# Shaping a nanobody against the helical face of a transposase

The surface this nanobody covers is mostly one face of a helix, bordered by a short strand and a loop. Acidic side chains lie there beside alanines and aromatic rings, so charged and greasy patches are close neighbours. The target is a transposase from Burkholderiaceae, possibly a single domain of it. All structures and outcomes described here are computed predictions, and none has been measured.

Target sequence: METSDYDGYTLWGHAILQQEGEGILQPERYAASGTITRGGKLIEASGILGLFDSEEEAHHAGLDWARAWVDAHG

Starting nanobody: QVQLVESGGGLVQPGGSLRLSCAASRSLSRGYYSGWYRQAPGKERESVASHFSSGFTRYADSVKGRFTISRDNAKNTVYLQMNSLKPEDTAVYYCTTAEFGGTEYSWGQGTQVTVSS

This is the structural model for those sequences.
Amino acid sequence: METSDYDGYTLWGHAILQQEGEGILQPERYAASGTITRGGKLIEASGILGLFDSEEEAHHAGLDWARAWVDAHG
Amino acid sequence: QVQLVESGGGLVQPGGSLRLSCAASRSLSRGYYSGWYRQAPGKERESVASHFSSGFTRYADSVKGRFTISRDNAKNTVYLQMNSLKPEDTAVYYCTTAEFGGTEYSWGQGTQVTVSS
């Protein structure tokens, strides 16, 4: 999990190791999601943003999604 | 949703270069992710290159040092510069993007790259 402070919000990037589905060989292993909080309260959460091969990509996806949300709504 | 159209594929000899383009139907400035994937016959689609709005990029090990992803927001276009091409790079190449507010990726139709002598 990675965090960033931005424009008065706390942004969270999550990388969630996926369980293999039966009979599926996938190069992508981390589900990405983003969360936005302010003053310890949930403002917005993205849900699953996609699957990535690396934890670092998933963290960037979550954080960059969250930043874009704040830019559009802040 | 954003419509994506790939172009720039073709037949090239080993060691050659190609530049793929992915034109978007609307501005990419709100997108947080763009990427290139490829699929060879009988194989699963694989990630080739990723570009995040923060500036972070990642490449598959098989193409690192030879391929470069870039984005031109003024032209709403994502590029893949492919150098030192090998027969193993033969595939249909697809671009993909993700926008703010969506959890679904937009995908192009693909462009064929064939590396053969």

Residues are numbered sequentially along each chain, without an antibody numbering scheme. Each variant is made from the working design, meaning the best design so far, and is compared with it.

## The aromatic residues of CDR1 and CDR3

Problem: Y32F+F100A removes a hydroxyl from the binder's CDR1 loop and a ring from CDR3. How does the variant fare?

Solution: It ranks higher and becomes the working design. Phe32 keeps the tyrosine's packing against target Ala61, Asp64 and Trp65 and adds Leu49. Phe100 lay against target Ala68, Trp69, Ala72 and His73, whereas Ala100 has no lasting partner. A purely hydrophobic ring may suit the patch around position 32, but neither edit can be credited alone.

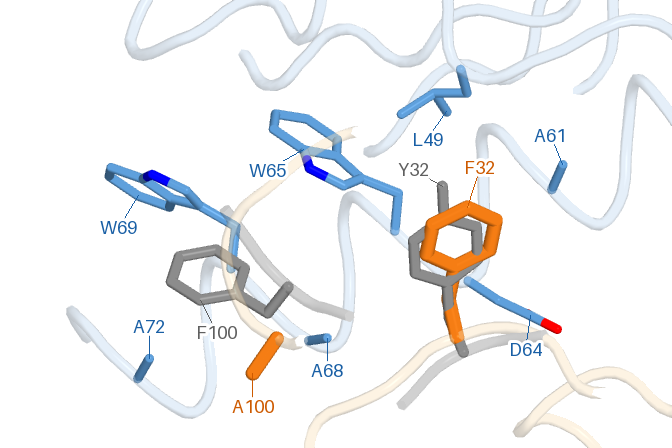
Y32F+F100A near target Leu49, Trp65, Ala68 and Trp69, with old side chains gray, new ones orange and target residues blue. These views use one predicted model apiece and draw its polar contacts as dashes; the text follows the consensus of the predictions, so the two can differ.

## CDR1 and CDR2 along the helix

Problem: S53K+F56L puts a positive charge into CDR2 and trades a ring for leucine. What happens?

Solution: The variant ranks far lower, and its position on the target becomes uncertain. In the working design, the Ser53 backbone hydrogen-bonds to target Asp64, and Phe56 covers target Glu56, Glu57 and His60. Lysine may crowd the loop, or leucine may cover too little of the helix.

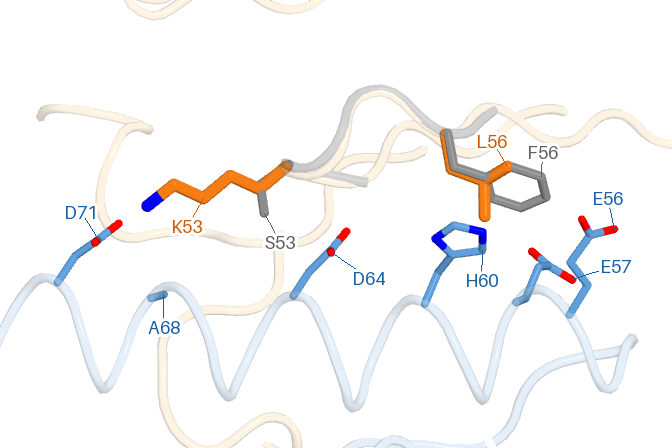
S53K+F56L overlaid on the working design's pose, near target Glu56, Glu57, His60 and Asp64.

Problem: What follows from F32H+F56I, which replaces a phenylalanine in both CDR1 and CDR2?

Solution: The pair is predicted to be very harmful, and no reliable pose emerges. Histidine brings a polar ring to where Phe32 meets target Leu49 and Trp65, while isoleucine lacks the flat face that Phe56 offers target His60. Either change could be responsible.

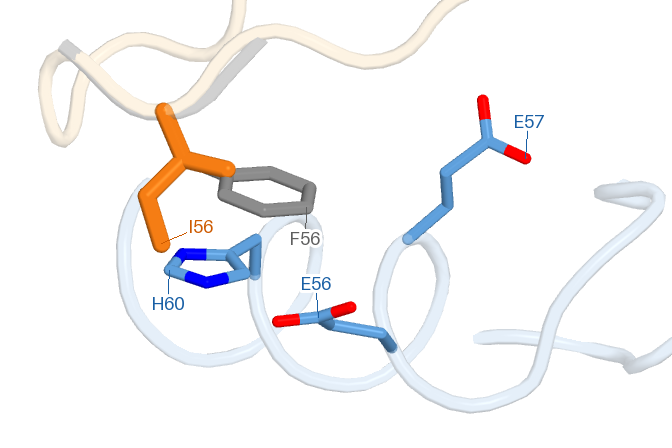
F56I overlaid on the working design's pose, beside target Glu56, Glu57 and His60.

Problem: F32V puts a small, branched hydrophobic residue in CDR1. Where does it rank?

Solution: Far lower, with no dependable placement of the binder. Phe32 spans from Leu49 on the target's strand to Ala61, Asp64 and Trp65 on its helix. Valine is probably too short to bridge them.

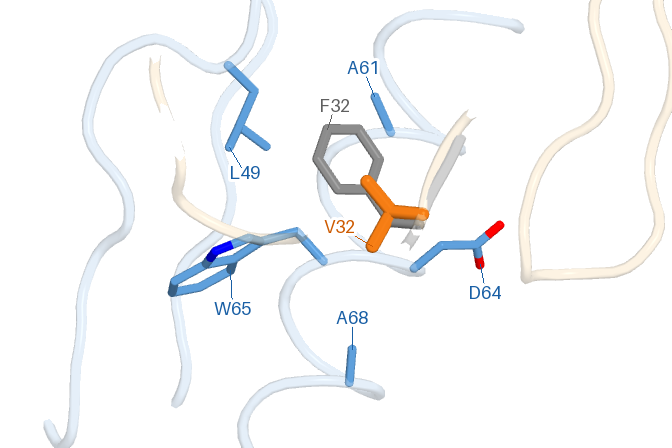
F32V overlaid on the working design's pose, among target Leu49, Ala61, Asp64 and Trp65.

Problem: How does F32M, with a longer and more flexible side chain, compare with the working design?

Solution: It ranks far lower too, and the pose is again uncertain. Methionine is hydrophobic and approaches phenylalanine in size, which suggests that the patch around target Trp65 favors a flat, rigid ring as well as a greasy one.

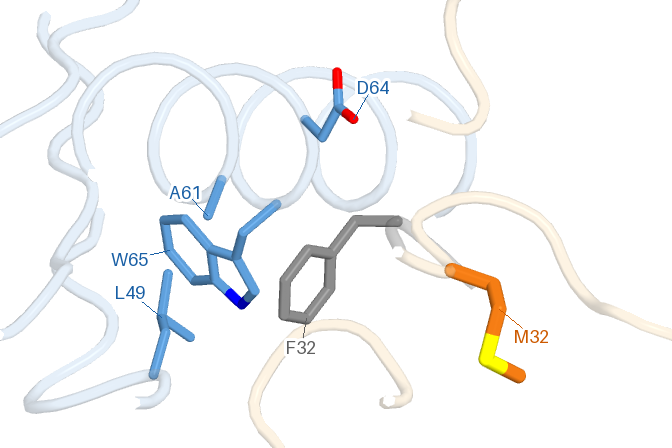
F32M with target Leu49, Ala61, Asp64 and Trp65.

Problem: F52Y+S54N adds a ring hydroxyl and an amide to CDR2. What is the effect?

Solution: The edits are predicted to do great harm, leaving no trustworthy pose. Binder Phe52 normally nestles among target Phe52, Glu57, His60 and Ala61, and binder Ser54 hydrogen-bonds to target Asp64 through both backbone and side chain. The added hydroxyl may be hard to bury, or asparagine may upset the bonding geometry.

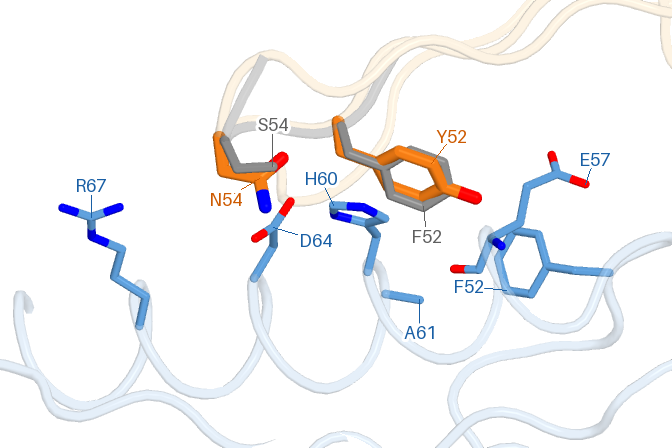
F52Y+S54N overlaid on the working design's pose, near target Phe52, Glu57, His60 and Asp64.

Problem: F52Y+R58H pairs the same tyrosine with a histidine farther along CDR2. How does this combination do?

Solution: It ranks lower. Tyr52 hydrogen-bonds to target Glu57 and rests against Glu57, Ala61 and Asp64, but no longer against target Phe52 or His60. His58 still touches target Glu57, yet lacks arginine's salt bridge to it and its contacts with target Ser54.

Elsewhere, binder Ala100 gains target Ala68, but Phe32 loses target Ala61, Tyr33 loses target Phe52, and Ser53 loses its bond to target Asp64. The disturbance appears to spread across the interface, though its source cannot be assigned to one edit.

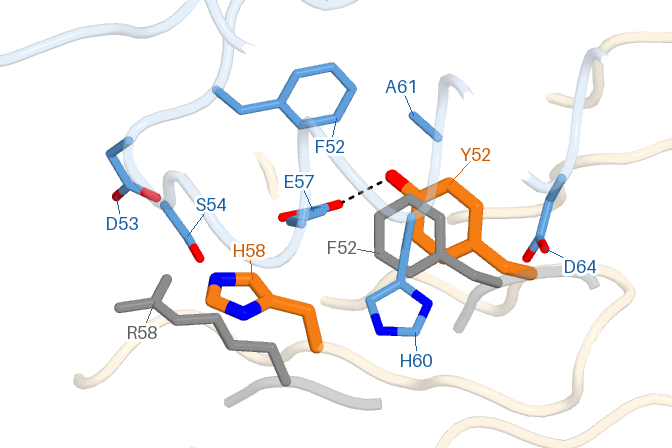
F52Y+R58H with target Phe52, Ser54, Glu57, His60 and Ala61.

Problem: In CDR2, F52I+F56Y makes one phenylalanine aliphatic and gives the other a hydroxyl. What results?

Solution: A far lower rank results, and the binder cannot be placed with confidence. Both original rings press on target Glu57 and His60. Isoleucine may fill the space at position 52 poorly, although the new tyrosine could also contribute.

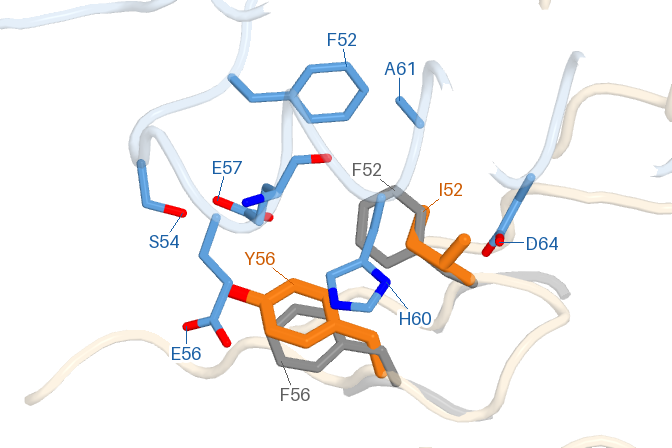
F52I+F56Y overlaid on the working design's pose, near target Phe52, Glu56, Glu57 and His60.

## CDR2 and the acidic patch

Problem: S50K places a long, positive side chain at the start of CDR2. How does it rank?

Solution: It ranks higher and is carried forward with Y32F+F100A. Ser50 offered a hydrogen bond to target Glu57, whereas Lys50 lies against that residue and forms salt bridges with both it and target Asp53. Binder Arg58 moves its salt bridge from target Glu57 to Glu56 and lets go of target Ser54. The gain plausibly comes from pairing more of this acidic cluster with positive charge.

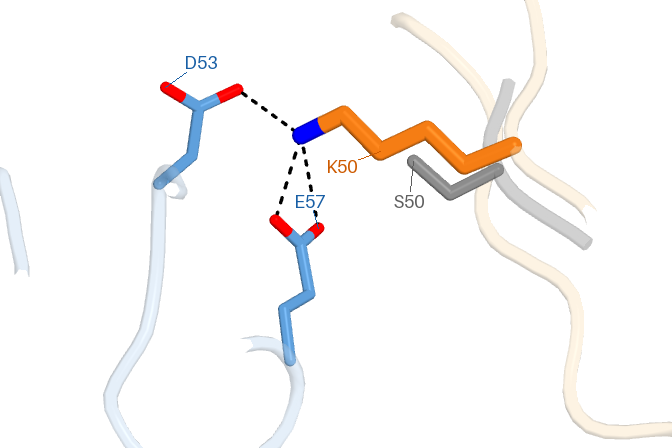
S50K with target Asp53 and Glu57.

Problem: What does K50H+F52L do, with histidine and leucine at these nearby CDR2 positions?

Solution: It is predicted to be very harmful, and no settled pose is found. Histidine is shorter than lysine and mostly neutral, so it is unlikely to keep the salt bridges to target Asp53 and Glu57. Leucine also removes the ring that met target Phe52 and His60. The two effects cannot be separated.

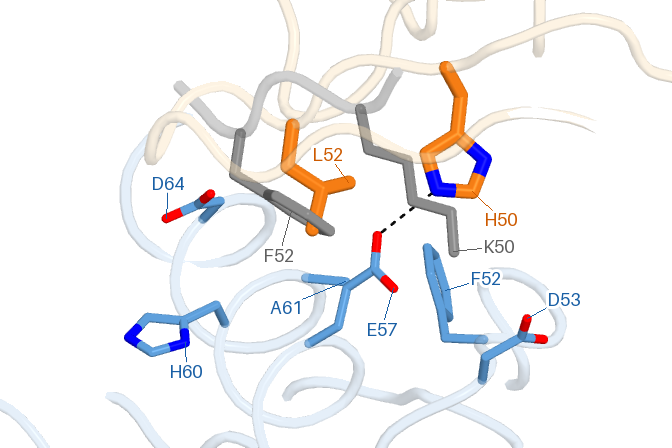
K50H+F52L with target Phe52, Asp53, Glu57 and His60.

Problem: S53I swaps a small polar CDR2 residue for a branched hydrophobic one. What is the outcome?

Solution: The variant ranks far lower and has no reliable pose. Ser53 bonds to target Asp64 through its backbone, which isoleucine could in principle also do. The serine side chain may therefore matter indirectly, perhaps by supporting the loop's shape.

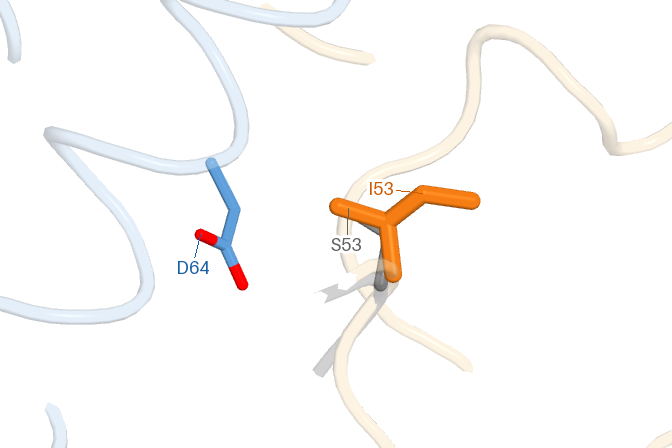
S53I overlaid on the working design's pose, beside target Asp64.

## CDR3 and the target's tryptophans

Problem: G102Y gives a CDR3 glycine a large aromatic side chain. How does the design respond?

Solution: The edit is predicted to be helpful and joins the working design. Gly102 only grazed target Trp65, and Tyr102 has no persistent contact with the target. Binder Ala100 gains packing against target Ala68, while Thr103 loses its contact with target Leu49. These contacts do not clearly explain the gain, though replacing glycine might steady the loop.

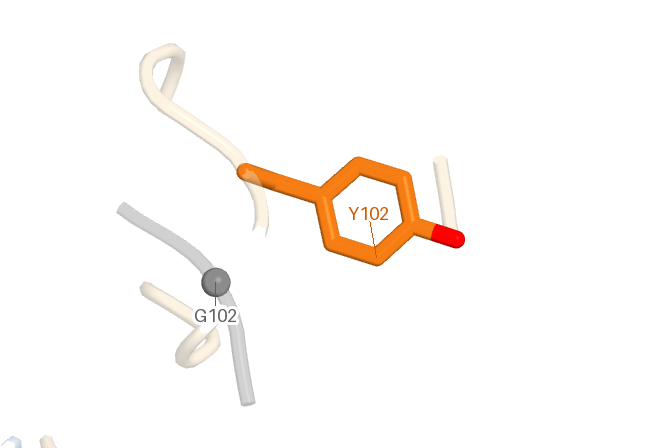
G102Y, with no target residue close enough to be drawn.

Problem: G101R replaces the neighbouring glycine with arginine. Where does this variant land?

Solution: It ranks lower. Gly101 brushed target Trp65 and Trp69, and Arg101 finds no steady partner, although the Ala100 backbone gains a hydrogen bond to target Trp65. Position 101 may need glycine's small size or backbone freedom.

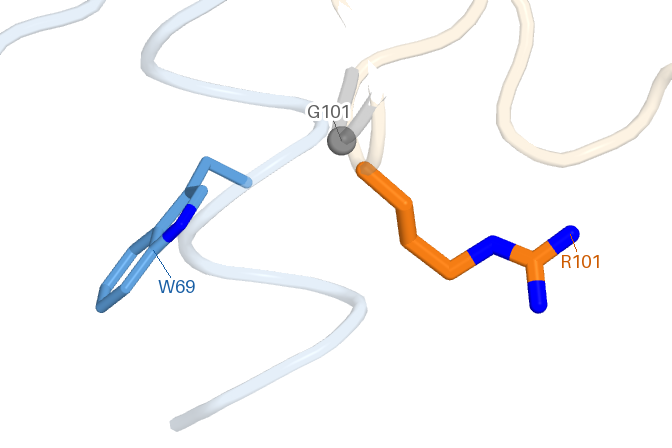
G101R beside target Trp69.

Problem: F56L+G101S combines leucine in CDR2 with serine in CDR3. What is predicted?

Solution: The variant ranks far lower. Leu56 keeps target His60 but loses the ring's packing against Glu56 and Glu57. Ser101 has no lasting contact, and the Ala100 backbone again bonds to target Trp65. Reduced coverage of the helix is a plausible cause, but losing Gly101 may cost something too.

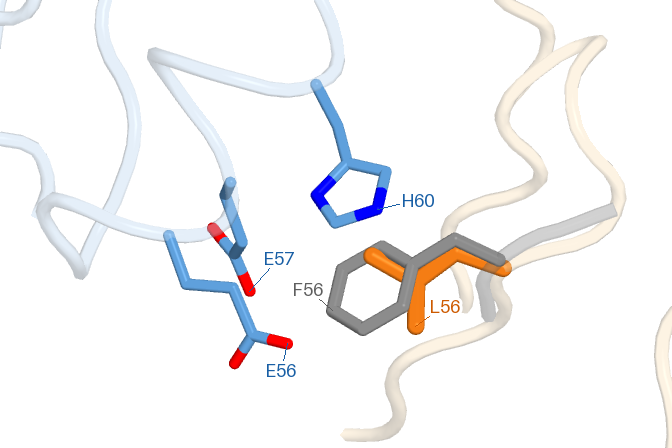
F56L with target Glu56, Glu57 and His60.

## Around target Asp64

Problem: F32W enlarges the CDR1 ring to an indole. How does it compare?

Solution: It is predicted to be harmless, ranking about the same, and the working design keeps Phe32. Trp32 retains target Leu49, Ala61, Asp64 and Trp65 and also reaches target Phe52. The site seems to accept a larger aromatic residue without rewarding the extra contact.

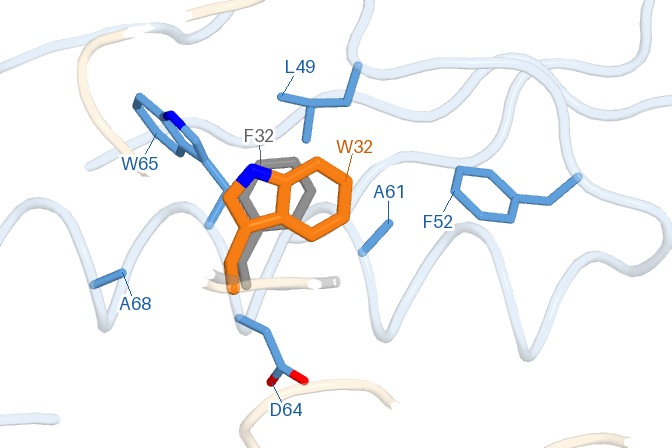
F32W among target Leu49, Phe52, Ala61, Asp64 and Trp65.

Problem: S54Y moves a CDR2 hydroxyl out to the tip of a ring. What does that do?

Solution: The rank falls sharply. Binder Ser54 held target Asp64 with backbone and side-chain hydrogen bonds. Tyr54 instead leans on target Asp64 and Arg67 and bonds to Asp71, and the pose shifts.

Binder Arg58 regains its salt bridge to target Glu57, Ala100 meets target Trp65, and Tyr102 meets target Phe52. However, Phe32 loses target Leu49 and Ala61, and Arg30 loses target Ala72. The new contacts apparently cannot make up for those given up.

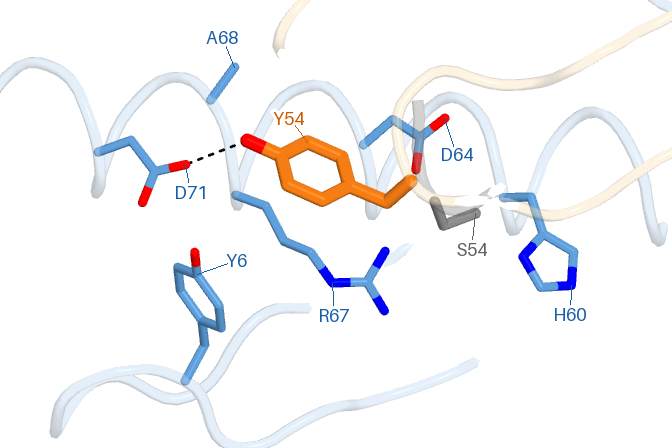
S54Y with target His60, Asp64, Arg67 and Asp71.

Problem: S53A removes a hydroxyl from CDR2. How does it fare?

Solution: It is predicted to be very harmful. Ala53 keeps the backbone bond to target Asp64 and adds packing there, binder Ser54 gains a bond to target His60, and Ala100 meets target Trp65. The contacts do not explain the drop. Since both alanine and isoleucine rank far lower, bulk alone is an unlikely cause, and the serine hydroxyl may have a role within the loop.

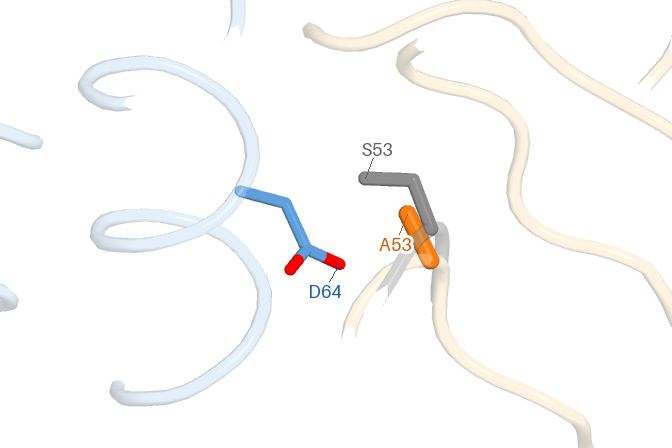
S53A beside target Asp64.

## The whole interface

The best design overall carries Y32F+S50K+F100A+G102Y. It ranks far higher than the starting nanobody, and its interface is predicted with confidence.

Final nanobody: QVQLVESGGGLVQPGGSLRLSCAASRSLSRGFYSGWYRQAPGKERESVAKHFSSGFTRYADSVKGRFTISRDNAKNTVYLQMNSLKPEDTAVYYCTTAEAGYTEYSWGQGTQVTVSS

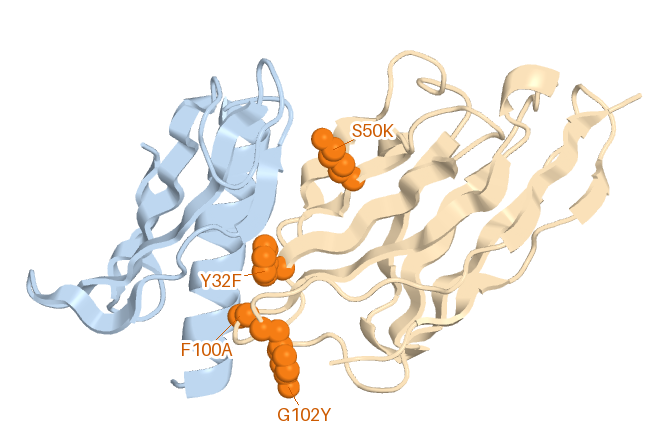
The whole final complex, with the target pale blue, the binder pale orange and the side chains that differ from the start as orange spheres.

The predictions favor a binder that lays aromatic rings along the helix. Position 32 suits phenylalanine or tryptophan against target Leu49 and Trp65, while valine and methionine fare much worse. Binder Phe52 and Phe56 cover the region around target Glu57 and His60. Every variant that changes either ranks lower, although neither is ever edited alone.

Beside these rings, the predictions favor positive charge, with Lys50 and Arg58 facing target Asp53, Glu56 and Glu57, and serines at binder positions 53 and 54 to hydrogen-bond with target Asp64. CDR3 contributes lighter contact, through Ala100 on target Ala68 and a Tyr105 hydrogen bond to the backbone of target Leu49, and it does best with glycine at 101 and tyrosine at 102.

The changes to avoid, on these predictions, are removing the central rings, replacing Ser53 or Ser54, and adding bulk that wins new contacts by shifting the binder away from its existing ones.